Side-chain replacements in a minibinder against a Rhodospirillales thioesterase

Target thioesterase sequence: MSQPMNEQSPTIDTTRAETFRHWTPVTLRFSDQDSMGHINNVSYGAFVEAGRNAFVTQYLKPDTHPGIDFVLARVTIDFRAEMHYPGTIDVGTCIKRIGNSSITIGTGIFKDGVLHATAESTNVFIDLGTRKSCPVPADIRSELERLLIEAAGV

Starting binder sequence: LLEEFRERFDDEELAEAFEEEESDEDWEFVSNDPADVPSEPGTTLTFFFSDDGNVAVFRRPWR

The predicted pose of the binder on its target:
């Protein structure tokens, strides 16, 4: 007996590497450590941003909408396992949700196949003329909807 | 404190998200400097950003 899955579990699970189609490799630097030898939370934010920026550049093509800005309002990070220098991490980035004027981008931070953190970032489209939020442009919304279906299909 | 971060965005969805963060009993304001906050397994941090580049950091255990 099978049931519809869409109400009970979110279709986007950022704890699974299979969820991600977009990957950004990042090489850990000595300066990413805190005095305890653990990767500090500022560096985790930078890793999330690296994946987000690469994703935005590749899929949203922001230069096609010069009167609109795309700004980061919030980042939420779940820390799951301590991470240590040295090495290379794999930052997975996906679309999780599309609002009227905002999108939620999901992130998974993996090192050697081990999940160390997950994140959500809330991003808002801003009309530069009014300096207020504006609806997601129609062509960008269409691309985001396609990407959302791809992430949900895993 | 959160009033100036909420004033950055008029989006109804974003304003509602800020209100949820404020009303969540488990969220604790920690710092305006992310460097002061450890990245401990089993915790969640939320960073809010203002136009001035200021950050407010909140913490909770995993849900």
């Amino acid at each position: 007996m099978s049931q519809p899955m869409n109400e009970q579990s979110p279709t986007i699970d950022t704890t699974r590497a299979e969820t991600f189609r977009h990957w950004t490799p990042v090489t850990l630097r000595f300066s990413d450590q805190d005095s305890m030898g653990h990767i500090n939370n500022v560096s985790y934010g930078a890793f999330v941003e690296a994946g987000r920026n690469a994703f935005v550049t590749q899929y949203l093509k922001p230069d096609t909408h010069p009167g609109i800005d795309f700004v980061l309002a919030r980042v939420t990070i779940d820390f799951r396992a301590e991470m240590h220098y040295p090495g290379t991490i794999d930052v997975g980035t996906c679309i999780k949700r599309i609002g009227n004027s905002s999108i939620t981008i999901g992130t998974g931070i993996f090192k050697d196949g081990v999940l160390h953190a997950t994140a959500e970032s809330t991003n808002v489209f801003i009309d530069l003329g009014t300096r207020k939020s504006c609806p997601v442009p129609a062509d960008i919304r269409s691309e985001l909807e396609r990407l959302l279906i791809e992430a949900a299909g895993v | 404190l959160l009033e100036e971060f909420r004033e950055r965005f008029d989006d109804e969805e974003l304003a509602e998200a800020f209100e949820e963060e404020e009303s969540d009993e488990d969220w604790e304001f920690v710092s305006n400097d992310p460097a002061d906050v450890p990245s401990e397994p089993g915790t969640t941090l939320t960073f809010f950003f203002s136009d001035d580049g200021n950050v407010a950091v909140f913490r909770r255990p995993w849900r």

The site centred on a target β-strand running from Leu72 to Phe79, which paired with the second strand of the 63-residue binder through backbone hydrogen bonds. The binder loop preceding that strand lay against target Asn41, Tyr44 and Phe79, while binder residues 9 to 13 reached toward target Asn100, Val124 and Lys132. All structures and binding effects were computed, and none was measured. The starting design was the first running best.

1. Binder phenylalanine 9 was changed to tryptophan, glutamate 13 to glutamine and threonine 44 to methionine. Phe9 had rested on target Val71, Ala73, Val124 and Ile126, while Glu13 and Thr44 had hydrogen-bonded to target Asn100 and Asp78, respectively. When these replacements were introduced, predicted binding weakened. The binder could not be placed reliably, leaving the cause unresolved.

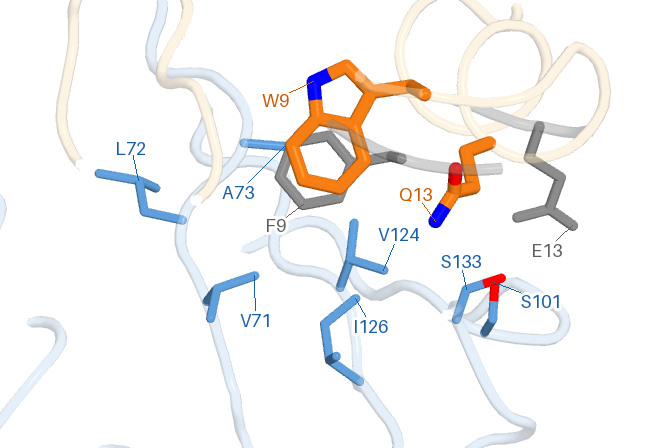
Phenylalanine 9 to tryptophan and glutamate 13 to glutamine (old side chains gray, new orange), with target Val71, Ser101 and Val124 in blue. In every panel, a dashed line is a polar contact in that particular model; a bond that most other predictions lack is treated as absent in the text.

2. Aspartate 11 was changed to glutamine, phenylalanine 47 to tryptophan and phenylalanine 48 to histidine. Asp11 had only grazed the target, Phe47 had lain on target Val75 and Ile77, and Phe48 on target Arg74. Next to the running best, this candidate was predicted to bind worse. No dependable complex emerged, although tryptophan may have been too bulky for the paired strands.

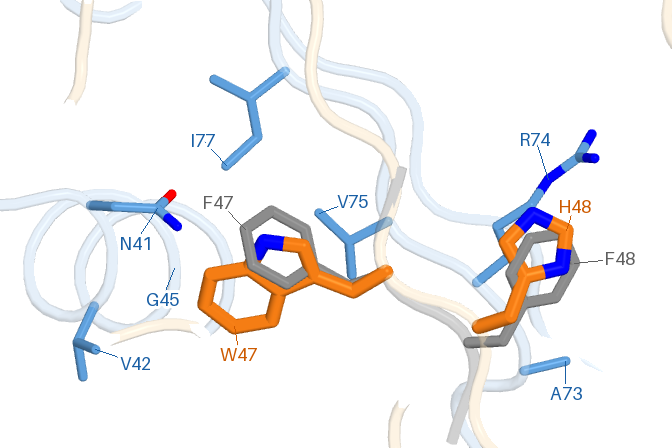
Phenylalanine 47 to tryptophan and phenylalanine 48 to histidine, with target Arg74, Val75 and Ile77.

3. Threonine 43 was changed to leucine and leucine 45 to tryptophan. Their backbones had paired with target Phe79 and Ile77, respectively, and Leu45 had touched target Asn41 and Phe79. What the pair produced was weaker predicted binding. The binder's placement was uncertain, so crowding by the indole ring remained a conjecture.

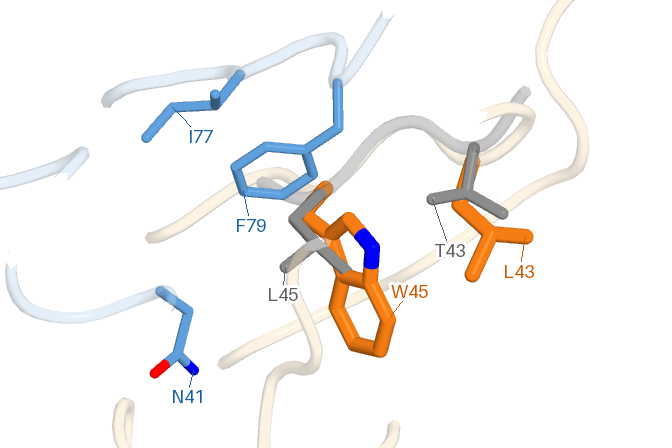
Leucine 45 to tryptophan and threonine 43 to leucine, with target Asn41, Ile77 and Phe79.

4. Aspartate 11, at the interface margin, was changed to tyrosine, and proline 41, which had touched target Ala81 and Glu82, to threonine. With these introduced, modelled binding stayed about the same. Tyr11 found no lasting partner, while Thr41 met target Arg80 and hydrogen-bonded to the Glu82 backbone, apparently an even exchange.

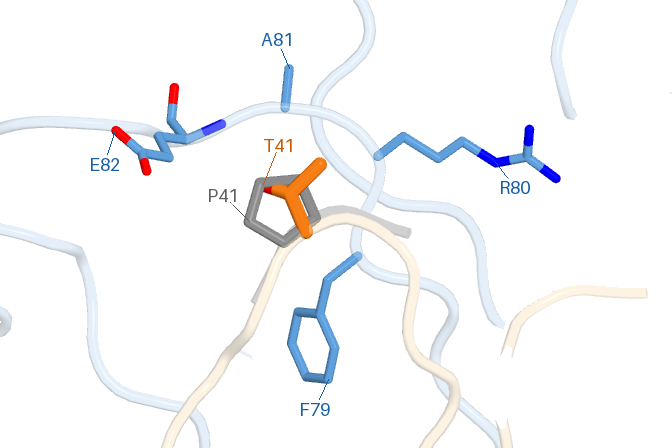
Proline 41 to threonine, with target Phe79 to Glu82.

5. At the same positions, aspartate 11 was changed to serine and proline 41 to phenylalanine. Next to the running best, still the starting design, this candidate was predicted to bind about equally well. Ser11 hydrogen-bonded to target Ser101 and Phe41 covered target Arg80 and Ala81, but binder Trp62 lost target Phe79, perhaps offsetting the gains.

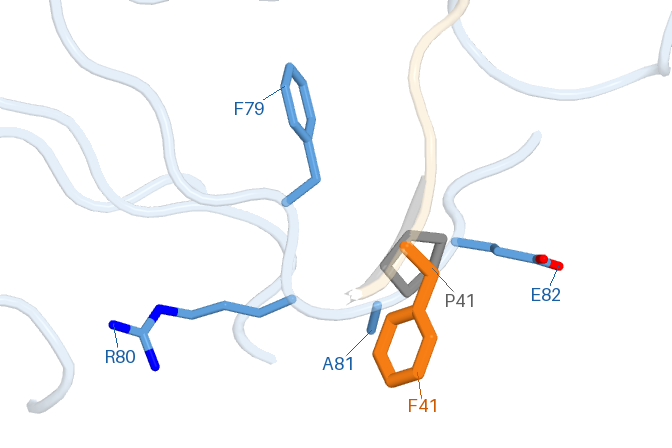
Proline 41 to phenylalanine, with target Arg80 and Ala81.

6. Alanine 17, which had brushed target Arg74, was changed to glutamate, and proline 41, beside target Ala81 and Glu82, to valine. The result was tighter predicted binding, and the candidate became the running best. Glu17 formed salt bridges with target Arg74 and Arg97, and Val41 spanned target Arg80 to Glu82. Charge pairing plausibly helped, though neither replacement was tested alone.

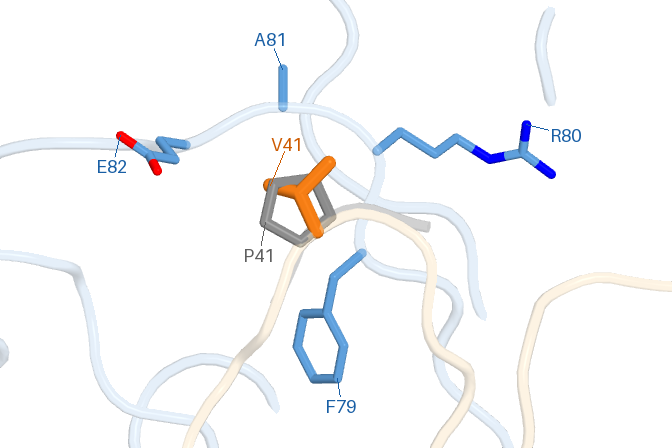
Proline 41 to valine, with target Arg80, Ala81 and Glu82.

7. Glutamate 13, hydrogen-bonded to the target Asn100 backbone, was changed to aspartate, and leucine 45, against target Asn41 and Phe79, to isoleucine. Once both were introduced, computed binding improved, and they were carried forward. Asp13 made no persistent contact, and Ile45 kept target Phe79 and its backbone pairing. New contacts elsewhere, including binder Arg8 with target Leu72, suggested a small repositioning but did not clearly explain the gain.

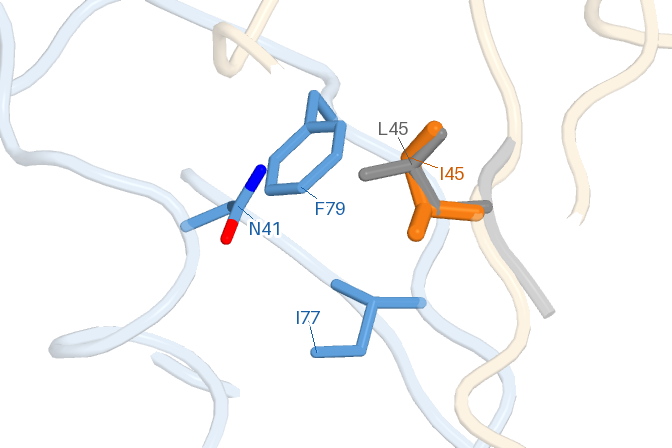
Leucine 45 to isoleucine, with target Asn41, Ile77 and Phe79.

8. Aspartate 11, now hydrogen-bonded to target Ser133, was changed to threonine, and phenylalanine 47, now against target Asn41, to leucine. Compared with the running best, the candidate was expected to bind worse. Both contacts disappeared, although Leu47 still paired with the target Val75 backbone. Either replacement could have been responsible.

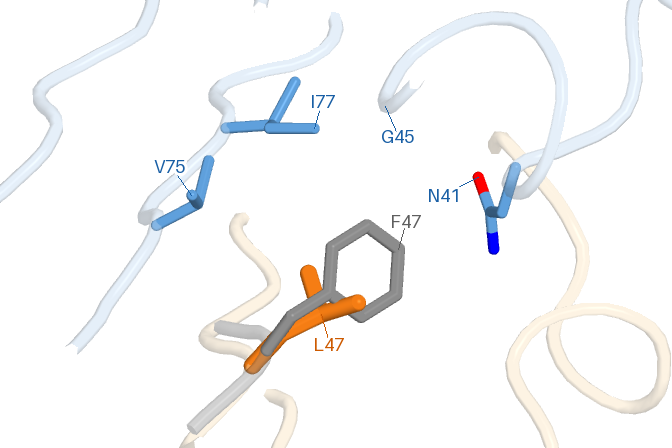
Phenylalanine 47 to leucine, with target Asn41, Val75 and Ile77.

9. Phenylalanine 5 was changed to tyrosine, phenylalanine 9 to histidine and proline 38 to glutamate. Phe5 had touched target Ala73 and Thr122, Phe9 had covered the patch around target Val124, and Pro38 had skimmed target Asn41. What these produced was far weaker predicted binding, with no reliable arrangement of the complex. More polar rings may have suited that largely nonpolar surface poorly.

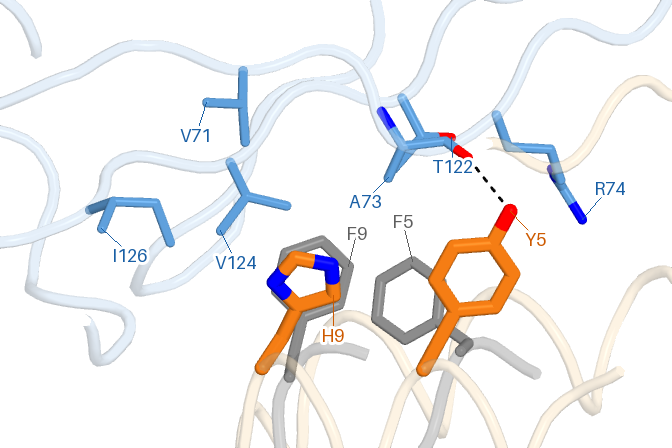
Phenylalanine 9 to histidine and phenylalanine 5 to tyrosine, with target Ala73, Thr122 and Val124.

10. Arginine 8 was changed to histidine, glutamate 17 to alanine and phenylalanine 47 to tyrosine. Arg8 and Glu17 had hydrogen-bonded to the target backbone at Leu72 and Asn100, respectively, and Phe47 had touched target Asn41. When all three were introduced, predicted binding weakened greatly. The model settled on no trustworthy placement; lost hydrogen bonds or a buried tyrosine hydroxyl were possible causes.

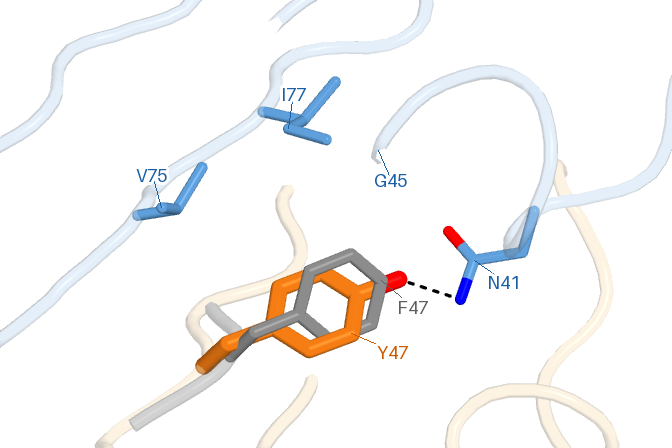
Phenylalanine 47 to tyrosine, with target Asn41, Gly45 and Val75.

11. Aspartate 11 was changed to asparagine, aspartate 13 back to glutamate, glutamate 21 to valine and serine 39 to alanine. Asp11 had bonded to target Ser133, Asp13 had lacked a stable partner, and Glu21 had paired with target Arg97 while lying near the like-charged Glu120. Ser39 had bonded to the target Ile39 backbone beside Tyr44 and Phe79. Next to the running best, this candidate was predicted to bind better, and it took over. Asn11 retained target Ser133, Glu13 hydrogen-bonded along target Asn100 to Ser102, Val21 scarcely reached the target, and Ala39 nestled against target Asn41, Tyr44 and Phe79. Longer reach at position 13 and relief of repulsion at 21 may both have contributed.

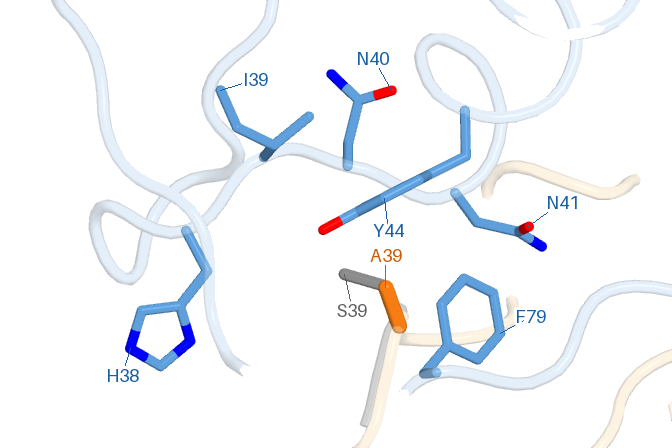
Serine 39 to alanine, with target Ile39, Asn41, Tyr44 and Phe79.

12. Phenylalanine 9 was changed to leucine, leucine 14 to isoleucine and proline 34 to leucine. Phe9 had contacted target Val71, Val124, Ile126 and Ser133, Leu14 had touched target Ala73, and the Pro34 backbone had bonded to target Asn41. What they produced was essentially unaltered predicted binding, and they were not kept. Leu9 disengaged and Leu34 leaned on target Asn41, while Ile14 added target Thr122 and Val124, possibly in compensation.

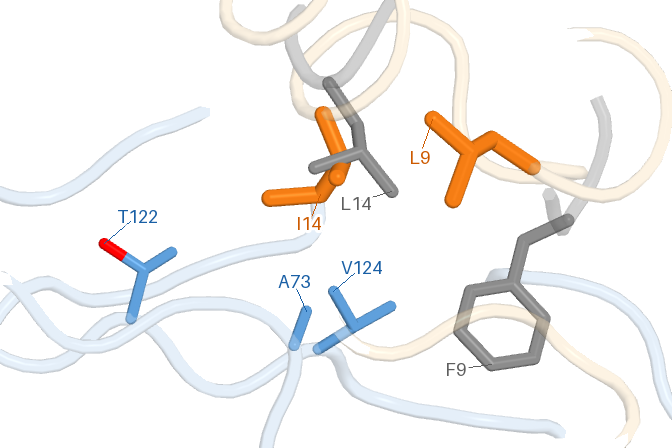
Phenylalanine 9 to leucine and leucine 14 to isoleucine, with the old binder overlaid on the new pose near target Ala73, Thr122 and Val124.

13. Phenylalanine 9, on that same patch, was changed to isoleucine, glutamate 40 to phenylalanine and glycine 42 to aspartate. Glu40 had grazed target Phe79, with whose backbone Gly42 had paired. With these introduced, modelled binding weakened. Positions 40 and 42 behaved as before, but Ile9 left the target surface. That loss may have mattered here because no new contact replaced it.

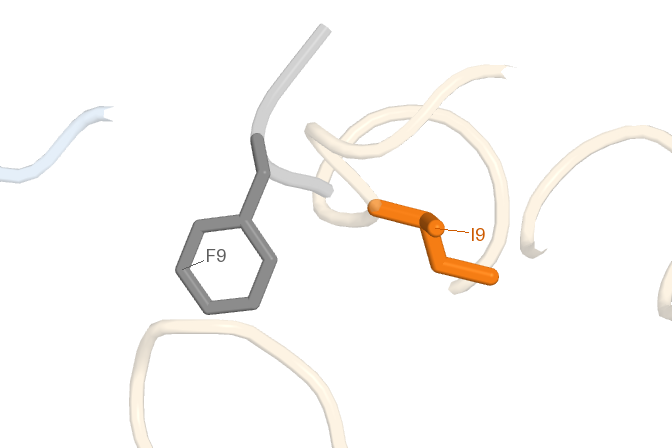
Phenylalanine 9 to isoleucine, with the old binder overlaid on the new pose and no target residue near enough to draw.

14. Alanine 39, against target Asn41, Tyr44 and Phe79, was changed to glycine, and isoleucine 45, against target Phe79, to phenylalanine. Beside the running best, the candidate was predicted to bind worse. Gly39 offered only backbone hydrogen bonding to target Asn41. Phe45 preserved the earlier contacts, but binder Phe47 lost its packing against target Asn41 and Val75. The missing methyl group and crowding between rings were both plausible causes.

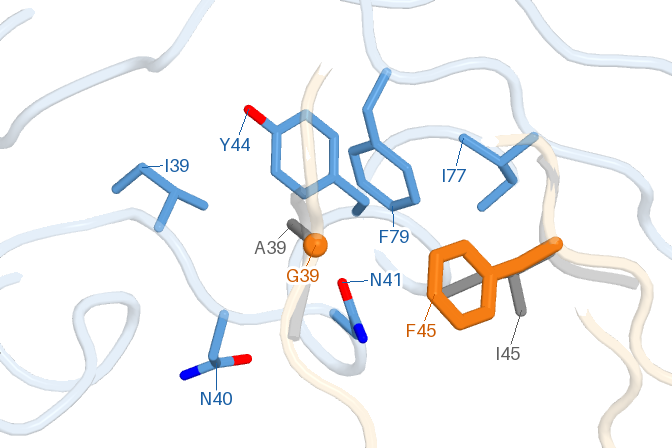
Isoleucine 45 to phenylalanine and alanine 39 to glycine, with target Asn41, Tyr44 and Phe79.

15. Glutamate 12 was changed to proline, and phenylalanines 47 and 49 to isoleucine. Glu12 had made no regular contact, Phe47 had touched target Asn41, Val75 and Ile77, and Phe49 had covered target Leu72 to Val75. What the set produced was tighter predicted binding, making it the running best. Both isoleucines maintained backbone pairing with less side-chain contact, and Pro12 stayed clear of the target. Those contacts did not explain the gain; β-branched residues may have steadied the strand, or proline the start of the second helix.

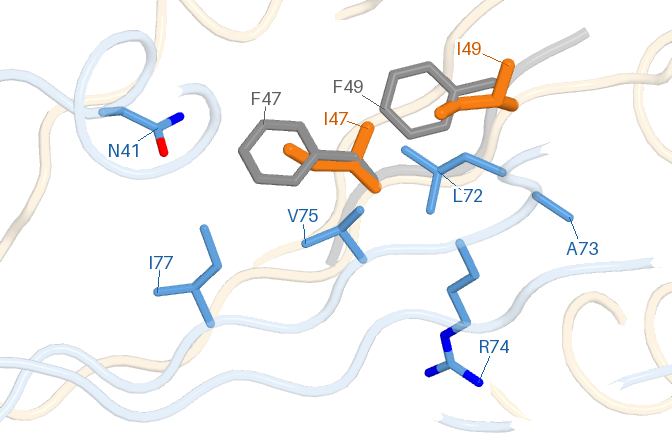
Phenylalanines 47 and 49 to isoleucine, with target Leu72, Ala73, Val75 and Ile77.

16. Alanine 39 was changed to leucine, glutamate 40 to aspartate and isoleucine 45 to leucine. All had bordered target Phe79, Glu40 only faintly, and Ala39 had also met target Asn41 and Tyr44. When these were introduced, computed binding stayed about the same, and they were not retained. Asp40 remained peripheral, and contact with target Asn41 passed from binder position 39 to Leu45, seemingly a neutral trade.

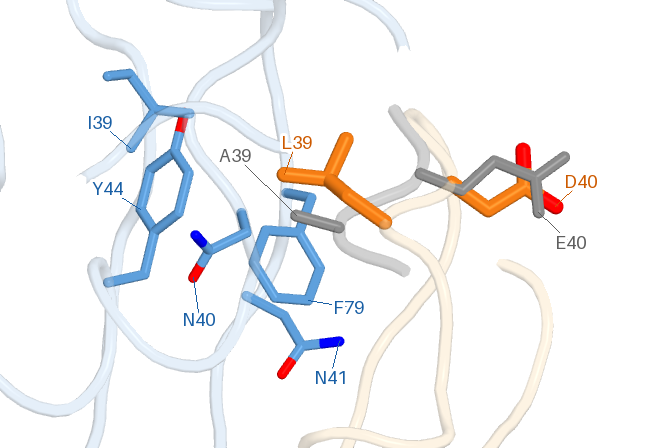
Alanine 39 to leucine and glutamate 40 to aspartate, with target Asn41, Tyr44 and Phe79.

Candidate 15, which built on candidates 6, 7 and 11, was the best overall. Its interface was modelled with confidence, and it was predicted to bind far better than the starting design.

Final binder sequence: LLEEFRERFDNPELAEEFEEVESDEDWEFVSNDPADVPAEVGTTITIFISDDGNVAVFRRPWR

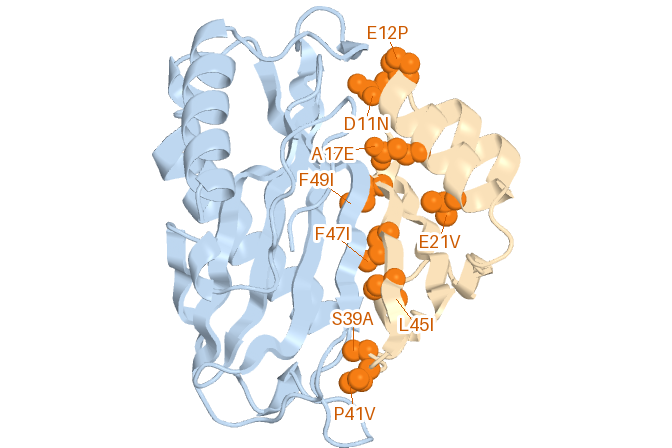
The final complex, with the target pale blue, the binder pale orange and side chains that differ from the start as orange spheres.

The predictions favored a binder whose residues 42 to 49 paired with the target backbone from Ala73 to Phe79, with isoleucine at 45, 47 and 49, although leucine also served at 45. Binder Thr44 and Thr46 supplied hydrogen bonds to target Asp78, Thr76 and Arg74. Compact nonpolar residues suited the preceding loop, with Ala39 against target Tyr44 and Phe79 and Val41 along target Arg80 to Glu82, while binder Trp62 covered target Asp78 to Arg80.

Toward the binder's amino terminus, the predictions favored acidic residues at 10 and 17 opposite target Lys132 and Arg74, hydrogen-bonding Asn11 and Glu13 near target Asn100 to Ser102, and nonpolar cover for target Val124 from position 9 or 14. They disfavored candidates with aromatic residues at 45, rings larger than phenylalanine at 47, glycine at 39, or tryptophan, histidine or isoleucine at 9. The candidate with leucine at 47 also fared worse. Because every candidate combined replacements, each of these preferences remained an inference.